Side-chain preferences of a minibinder against a DUF86 domain-containing protein

A helical tryptophan, with leucine and proline just before it in the chain, is the most distinctive residue of the site examined here on a DUF86 domain-containing protein from Burkholderiaceae.

The target sequence is: MSKDTLRLTAYLEHIVEAIQRIERYSEDMDKSMFEASELVQDAIIRNIEVVGEAANNILKRYPDFAAAHSGLPWGKAYGTRNALAHGYYQIDLDIVWNTVTNILPSLRNDIQALLDGMGDNDKPAA

The starting design, a minibinder of 65 residues, is: PNRQVLFIAILFILIALIAAINGREAGLKMLDEQYEYYKEKAKDDPEMQKEIDELYEDAKKYILQ

The predicted pose of the binder on its target:
């Protein structure tokens, strides 16, 4: 297995692991309970950032995988806002909850299926 | 607003990744739905609308390639 394939697999695994943490943190919660718990909010937001950073690295470093170059302004938005880390609680919680409930479960399933295929059929058939 | 832009950028990057995995059509539908949502939330904020438009066009261009 090449060094590049191992690194791509690691980014994909980081995404799955971060989503699994989010799912554990939000287990048995509804939106009202989520809005009431700053600790859970902070933990989920941090892990969403982990997912986003890993996804951005995949899109930038593995153009063949993503079929596109990194035109997304991830580095500008993230780098500038990292100095404002104390402002995380200003994020719209509706946006965070929408991400957790409507985006991340589908992404986790898709990435896990991709990882499962990479273990079996990542290499071209000889 | 800058933190909001960062979070919207993360969301659009995730959608672009979903499009790369599941195909263009699924990704574009999700992107359009989230774009409409955030544009409405920013209806009274022209600077935020501009940032959302740029993120949307970048993500859409990526998905369509």
């Amino acid at each position: 297995m090449s060094k590049d394939t191992l690194r791509l697999t690691a980014y994909l695994e980081h995404i799955v692991e971060a989503i699994q943490r989010i799912e554990r943190y939000s287990e048995d919660m509804d939106k009202s309970m989520f809005e009431a718990s700053e600790l859970v909010q902070d933990a989920i937001i941090r892990n969403i950032e982990v997912v986003g950073e890993a996804a951005n690295n995949i899109l930038k470093r593995y153009p063949d995988f993503a079929a596109a170059h990194s035109g997304l302004p991830w580095g500008k938005a993230y780098g500038t806002r990292n100095a404002l880390a104390h402002g995380y609680y200003q994020i719209d919680l509706d946006i965070v909850w929408n991400t957790v409930t409507n985006i991340l479960p589908s992404l986790r399933n898709d990435i896990q299926a991709l990882l499962d295929g990479m273990g079996d059929n990542d290499k071209p058939a000889a | 607003p800058n933190r909001q832009v960062l979070f919207i950028a993360i969301l659009f990057i995730l959608i672009a990744l979903i499009a790369a995995i599941n195909g263009r059509e699924a990704g574009l539908k999700m992107l359009d739905e989230q774009y409409e949502y955030y544009k409405e939330k920013a209806k009274d904020d022209p600077e935020m609308q501009k940032e959302i438009d740029e993120l949307y066009e970048d993500a859409k261009k990526y998905i369509l390639q």

All structures are computed, and every statement about binding is a forecast drawn from scoring a modeled interface, not a measurement.

The binder's first helix lays F7, I10, I13, L14 and L17 across a largely nonpolar target surface that includes this tryptophan, W74, along with I48, V51, A55 and L107. Its second helix meets target D92, I95 and N98, and its third reaches target L59, A68 and P73. Each mutant is made from the running best and compared with it.

The swap I18F, in the first helix, lowers predicted affinity. Binder I18 rests against target L107, whereas the mutant cannot be placed on the target with confidence. The ring may be too bulky, but there are no reliable contacts to confirm this.

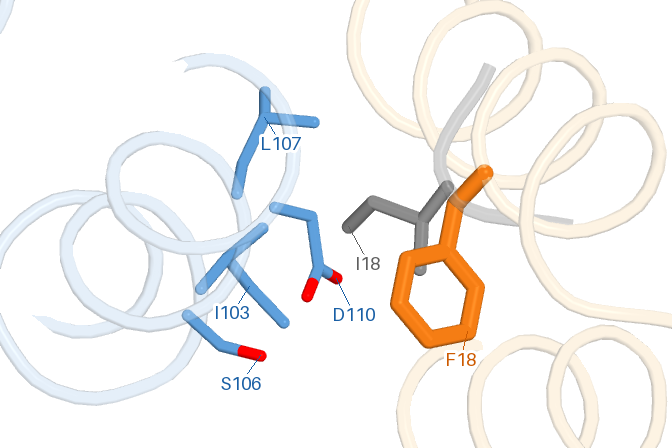
The I18F swap near target I103, S106, L107 and D110, with the old side chain in gray, the new one in orange and target residues in blue. In every panel, a dashed line is a polar contact in that particular model; the text follows the consensus of the predictions, so the two can differ.

The mutant pairing N22K in the first helix with A42F in the second is far superior by the score and becomes the running best. Lysine replaces a hydrogen bond to target D110 with a salt bridge and packing, while phenylalanine reaches target I95 from a position that had no stable contact. Both charge pairing and nonpolar burial plausibly help, though their shares cannot be separated.

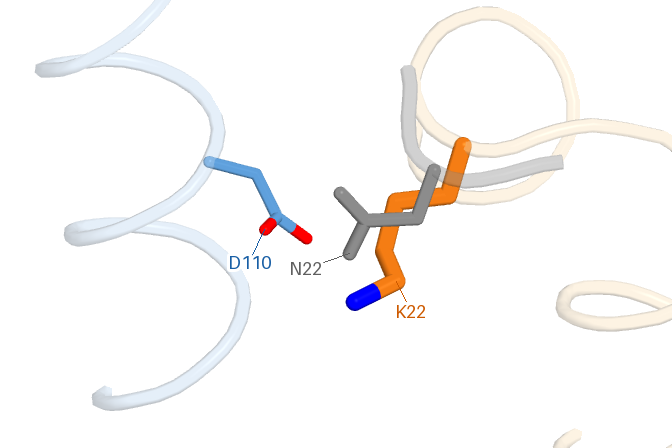
The N22K swap beside target D110.

With Y38M, in the second helix, predicted affinity is higher, and the swap is kept. Both side chains lie against target I95, but binder R3, F7 and L11 now reach target Y89, T99 and I103, respectively, as L11 leaves T99. Removing the rigid ring may let the first helix settle more comfortably.

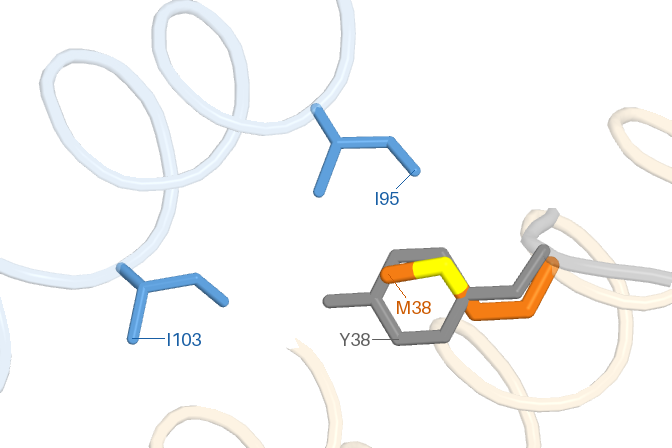
The Y38M swap with target I95 and I103.

Combining N2S in the opening loop with Y62M in the third helix leaves the score about level, and the running best stands. Serine only grazes target T80, against which asparagine packed. Methionine retains target L59 and L72 but loses A66, A68 and a hydrogen bond to the L59 backbone, which suggests that these contacts are dispensable.

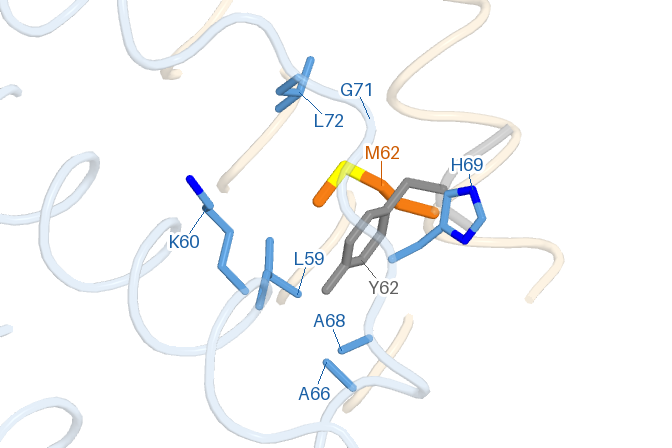
The Y62M swap among target L59, A66, A68 and L72.

The mutant with Q4T in the first helix and M38L in the second is neither favored nor disfavored, and is set aside. Threonine gives up glutamine's hydrogen bond to the backbone of target D92, while leucine preserves the contact with target I95. The swaps may each be harmless, or they may offset one another.

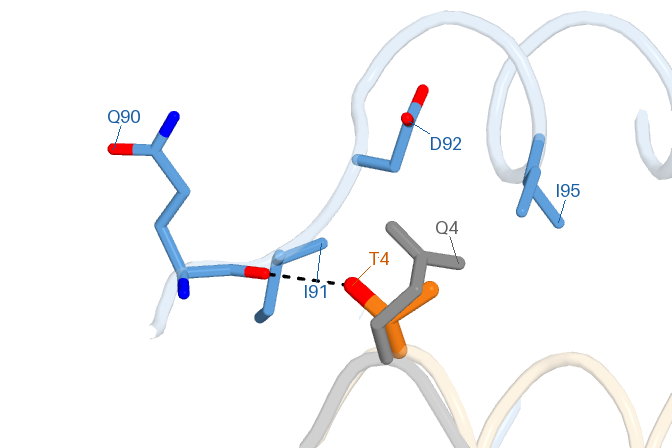
The Q4T swap near target Q90, I91, D92 and I95.

Predicted affinity is far lower when I10S in the first helix accompanies F42R in the second. Serine trades packing against target E49, G52 and W74 for a hydrogen bond and contact with Y78, and arginine leaves target I95 for a salt bridge with D92. The new polar interactions apparently fail to repay the lost nonpolar contact.

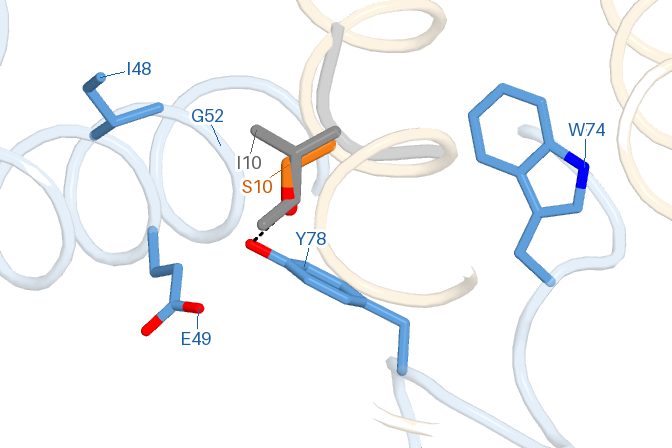
The I10S swap with target E49, G52, W74 and Y78.

Together, L11N in the first helix and Y37F in the second are favored by the calculation, and both are carried forward. Asparagine keeps leucine's contact with target I103 and adds a hydrogen bond to T99, whose hydroxyl is a natural partner for an amide. Phenylalanine loses a hydrogen bond to the backbone of target D94 but lies against D94, I95 and N98. Either swap could supply the gain.

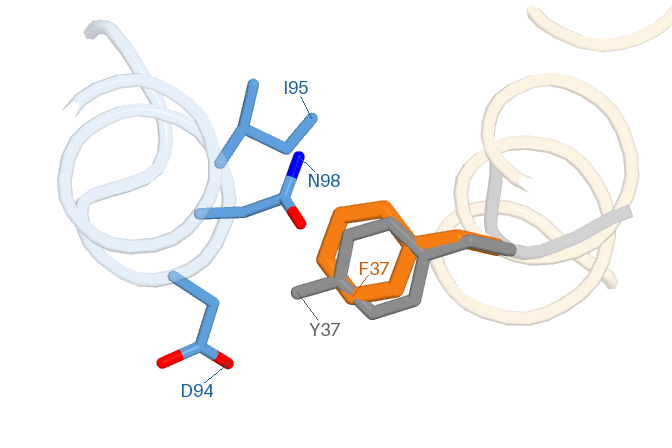
The Y37F swap beside target D94, I95 and N98.

The mutant carrying I21Y in the first helix and Y62F in the third is far inferior by the score. Binder I21 touches target F65, D110 and L114, of which tyrosine retains only D110. Binder F62 keeps target L59 and adds A68, so the lost hydrophobic packing at position 21 is the likelier cause.

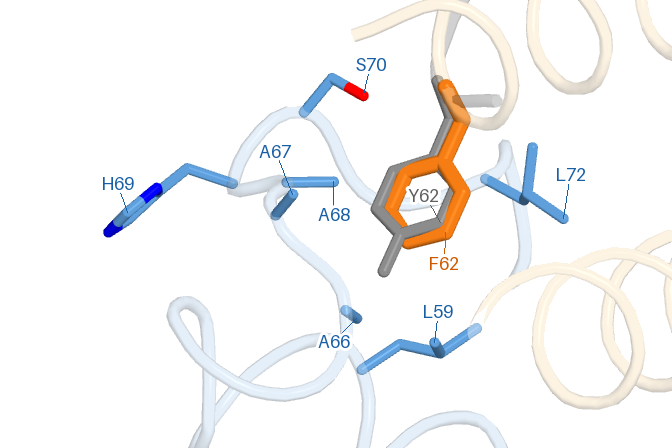
The Y62F swap near target L59, A68 and L72.

For A20S, in the first helix, predicted affinity is essentially unchanged, and alanine stays. Either small side chain rests on target A66, and the hydroxyl gains no hydrogen bond to the target.

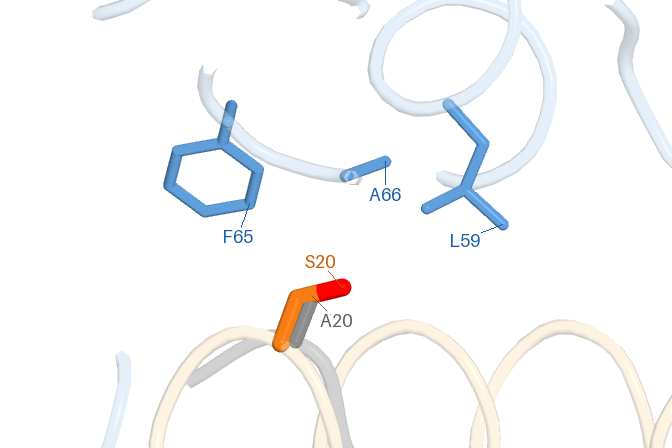
The A20S swap with target L59, F65 and A66.

The first-helix swap N11K is strongly disfavored by the calculation. Lysine still hydrogen-bonds to target T99 and touches I103, and it even adds I95 and a hydrogen bond to N98. Elsewhere, however, binder K22 loses its salt bridge with target D110. That loss, or the cost of partly burying a charge, may outweigh the added contacts.

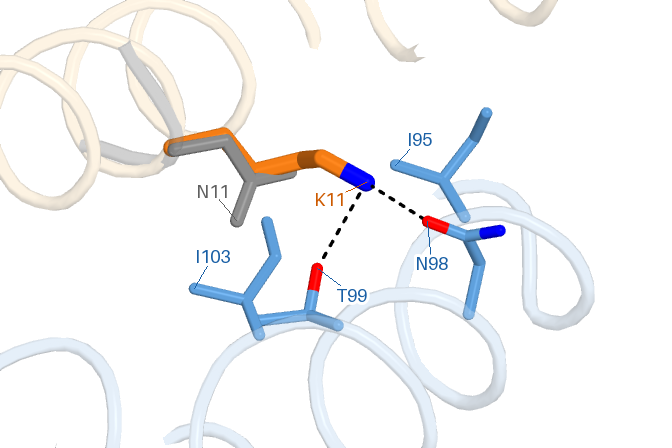
The N11K swap among target I95, N98, T99 and I103.

Making N2Y in the opening loop along with K22Y in the first helix gives much lower predicted affinity. Binder position 2 stays marginal, brushing target L84 instead of G87 and Y88. Tyrosine at 22 still touches target D110 but lacks both the salt bridge and lysine's hydrogen bond to target S106, which probably explains more of the decline.

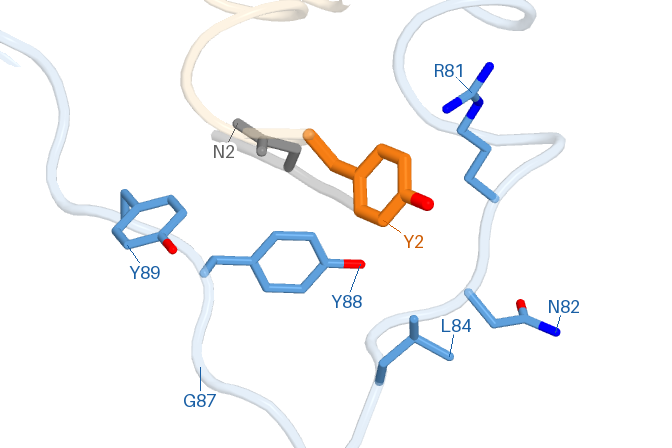
The N2Y swap near target L84, G87, Y88 and Y89.

The mutant with Q4H and L17F, both in the first helix, is inferior by a wide margin in the score. Histidine loses the hydrogen bond to the backbone of target D92. Phenylalanine adds target L12, I58 and I111 to leucine's partners A55, L59, F65 and L107, and the binder shifts. The ring may displace the helix, so that more contacts need not mean a better fit.

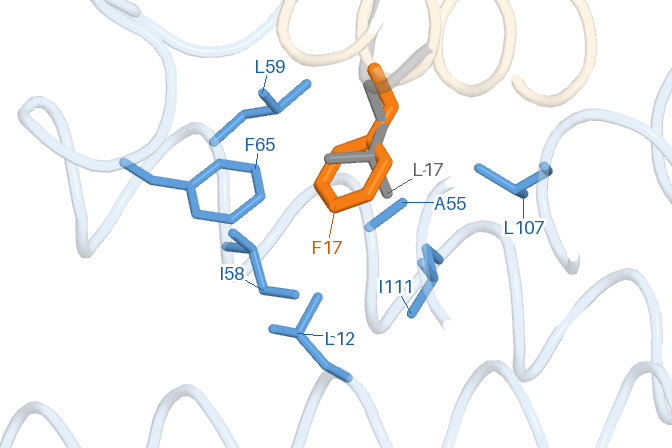
The L17F swap among target L12, A55, I58, L59, F65, L107 and I111.

In the third helix, D58E with Y62M scores about the same as the running best and is not retained. Glutamate reaches target L72 where aspartate had no lasting partner, and methionine adds target G71 and L72 to L59. Extra contact with this target loop seems to be worth little.

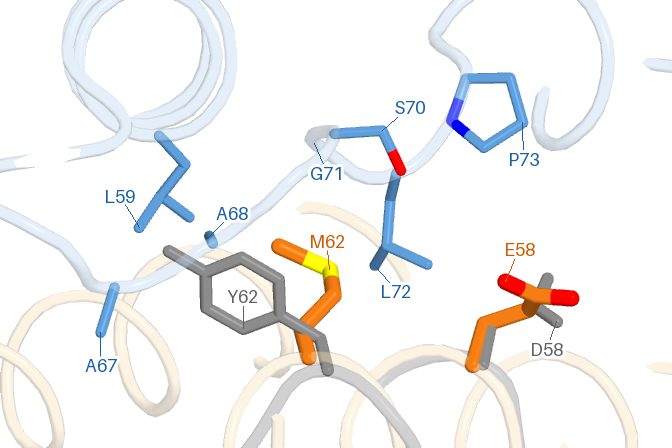
The Y62M and D58E swaps near target L59, G71, L72 and P73.

The swap L6F, early in the first helix, makes no appreciable difference to predicted affinity, so leucine remains. Binder L6 has no persistent contact in the running best, whereas the ring meets target A77, Y78 and L84. The contacts do not explain why this brings no gain.

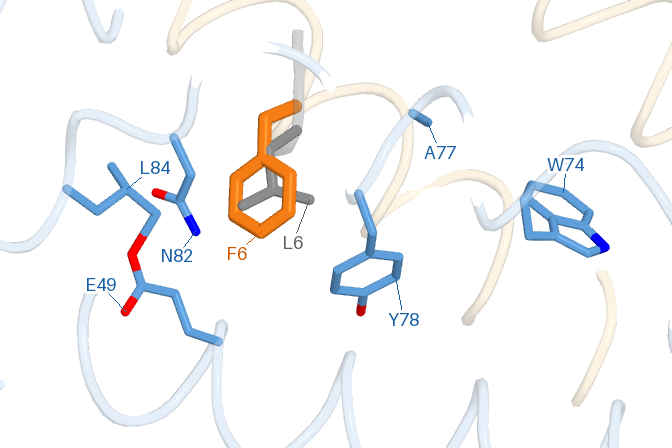
The L6F swap with target W74, A77, Y78 and L84.

With D58P, in the third helix, the calculation shows no preference, and the running best is unchanged. Neither side chain engages the target steadily, and new contacts from binder L55 and A59 to target W74 bring no evident benefit.

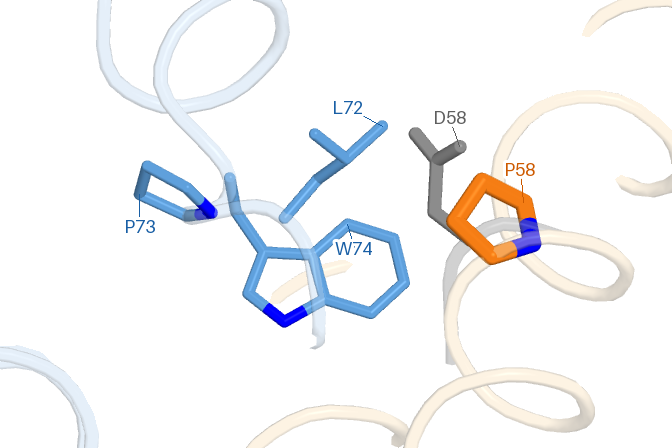
The D58P swap near target L72, P73 and W74.

The second-helix mutant M38T is superior by the score and becomes the running best. Threonine only skims target I95, against which methionine packed, but binder Q4 and M48 now touch target Y88, and binder D45 hydrogen-bonds to it. The benefit may be indirect, with a shorter side chain letting the binder approach that loop.

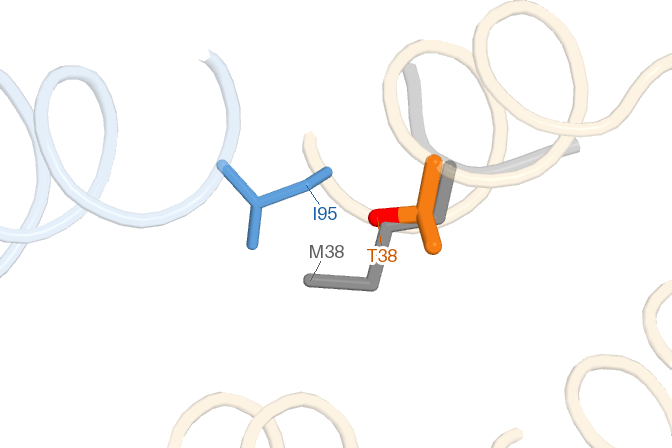
The M38T swap beside target I95.

Predicted affinity is lower with Q4L, in the first helix. Leucine lies against target Q90, I91 and D92, but loses Y88 and the hydrogen bond to the D92 backbone. Binder N2 also leaves target Y88, and binder F7 leaves target I95 and T99. Since the mutant containing Q4T lacked that bond and those F7 contacts without penalty, withdrawal from Y88 may be what matters here.

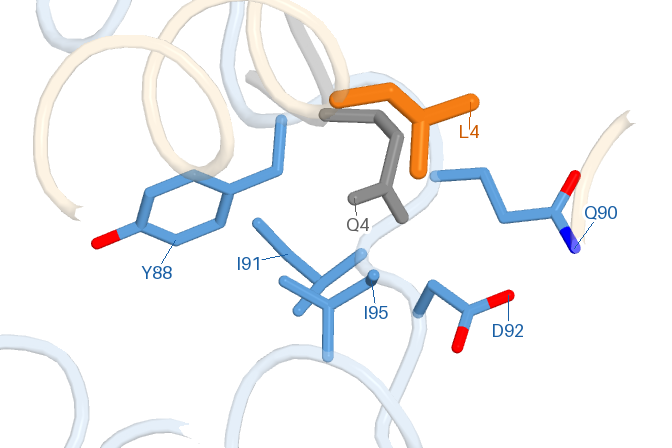
The Q4L swap with target Y88, Q90, I91 and D92.

The pairing of N2I in the opening loop with K41D in the second helix is disfavored by the calculation. Binder position 2 moves from target Y88 to T80, and binder D45 loses its hydrogen bond to Y88. Aspartate at 41 puts a negative charge beside target D92 and D94, where lysine formed salt bridges, so repulsion probably contributes.

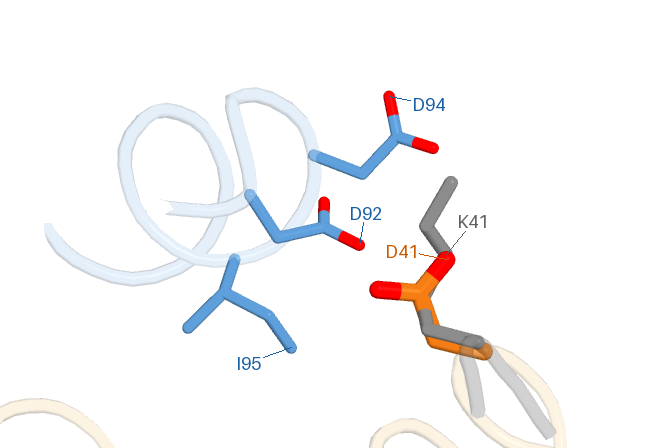
The K41D swap near target D92, D94 and I95.

The best design overall carries L11N, N22K, Y37F, Y38T and A42F relative to the start. Its predicted affinity is far higher, and its interface is modeled with confidence.

Its sequence is: PNRQVLFIAINFILIALIAAIKGREAGLKMLDEQYEFTKEKFKDDPEMQKEIDELYEDAKKYILQ

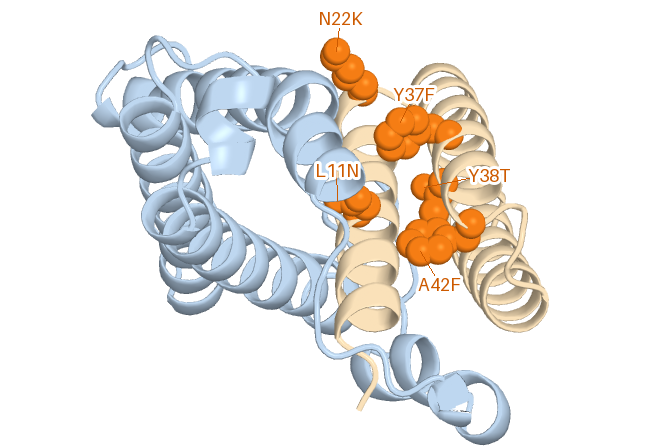
The final complex, with the target in pale blue, the binder in pale orange and the side chains that differ from the start as orange spheres.

The predictions favor a binder whose first helix presents a hydrophobic face, made of F7, I10, I13, L14, L17, I18 and I21, to the target surface around W74, F65 and L107. Aliphatic side chains appear best at binder positions 10, 17, 18 and 21. Serine at 10 and aromatic rings at the other three all occur in disfavored mutants, although only I18F is tested alone.

Around that core, the calculation favors lysines at binder positions 22 and 41, facing target D110 and the D92 and D94 pair, and mutants that remove either charge fare worse. It also favors designs with phenylalanines at binder 37 and 42 against target I95, a small threonine at 38, and glutamine over leucine at 4, near target Y88. At binder position 11, a neutral amide suits target T99, whereas lysine is best avoided. The swaps tried at binder 6, 20 and 58, and methionine at 62, change little, so the predictions appear to reward fit and matched charge more than added contact alone.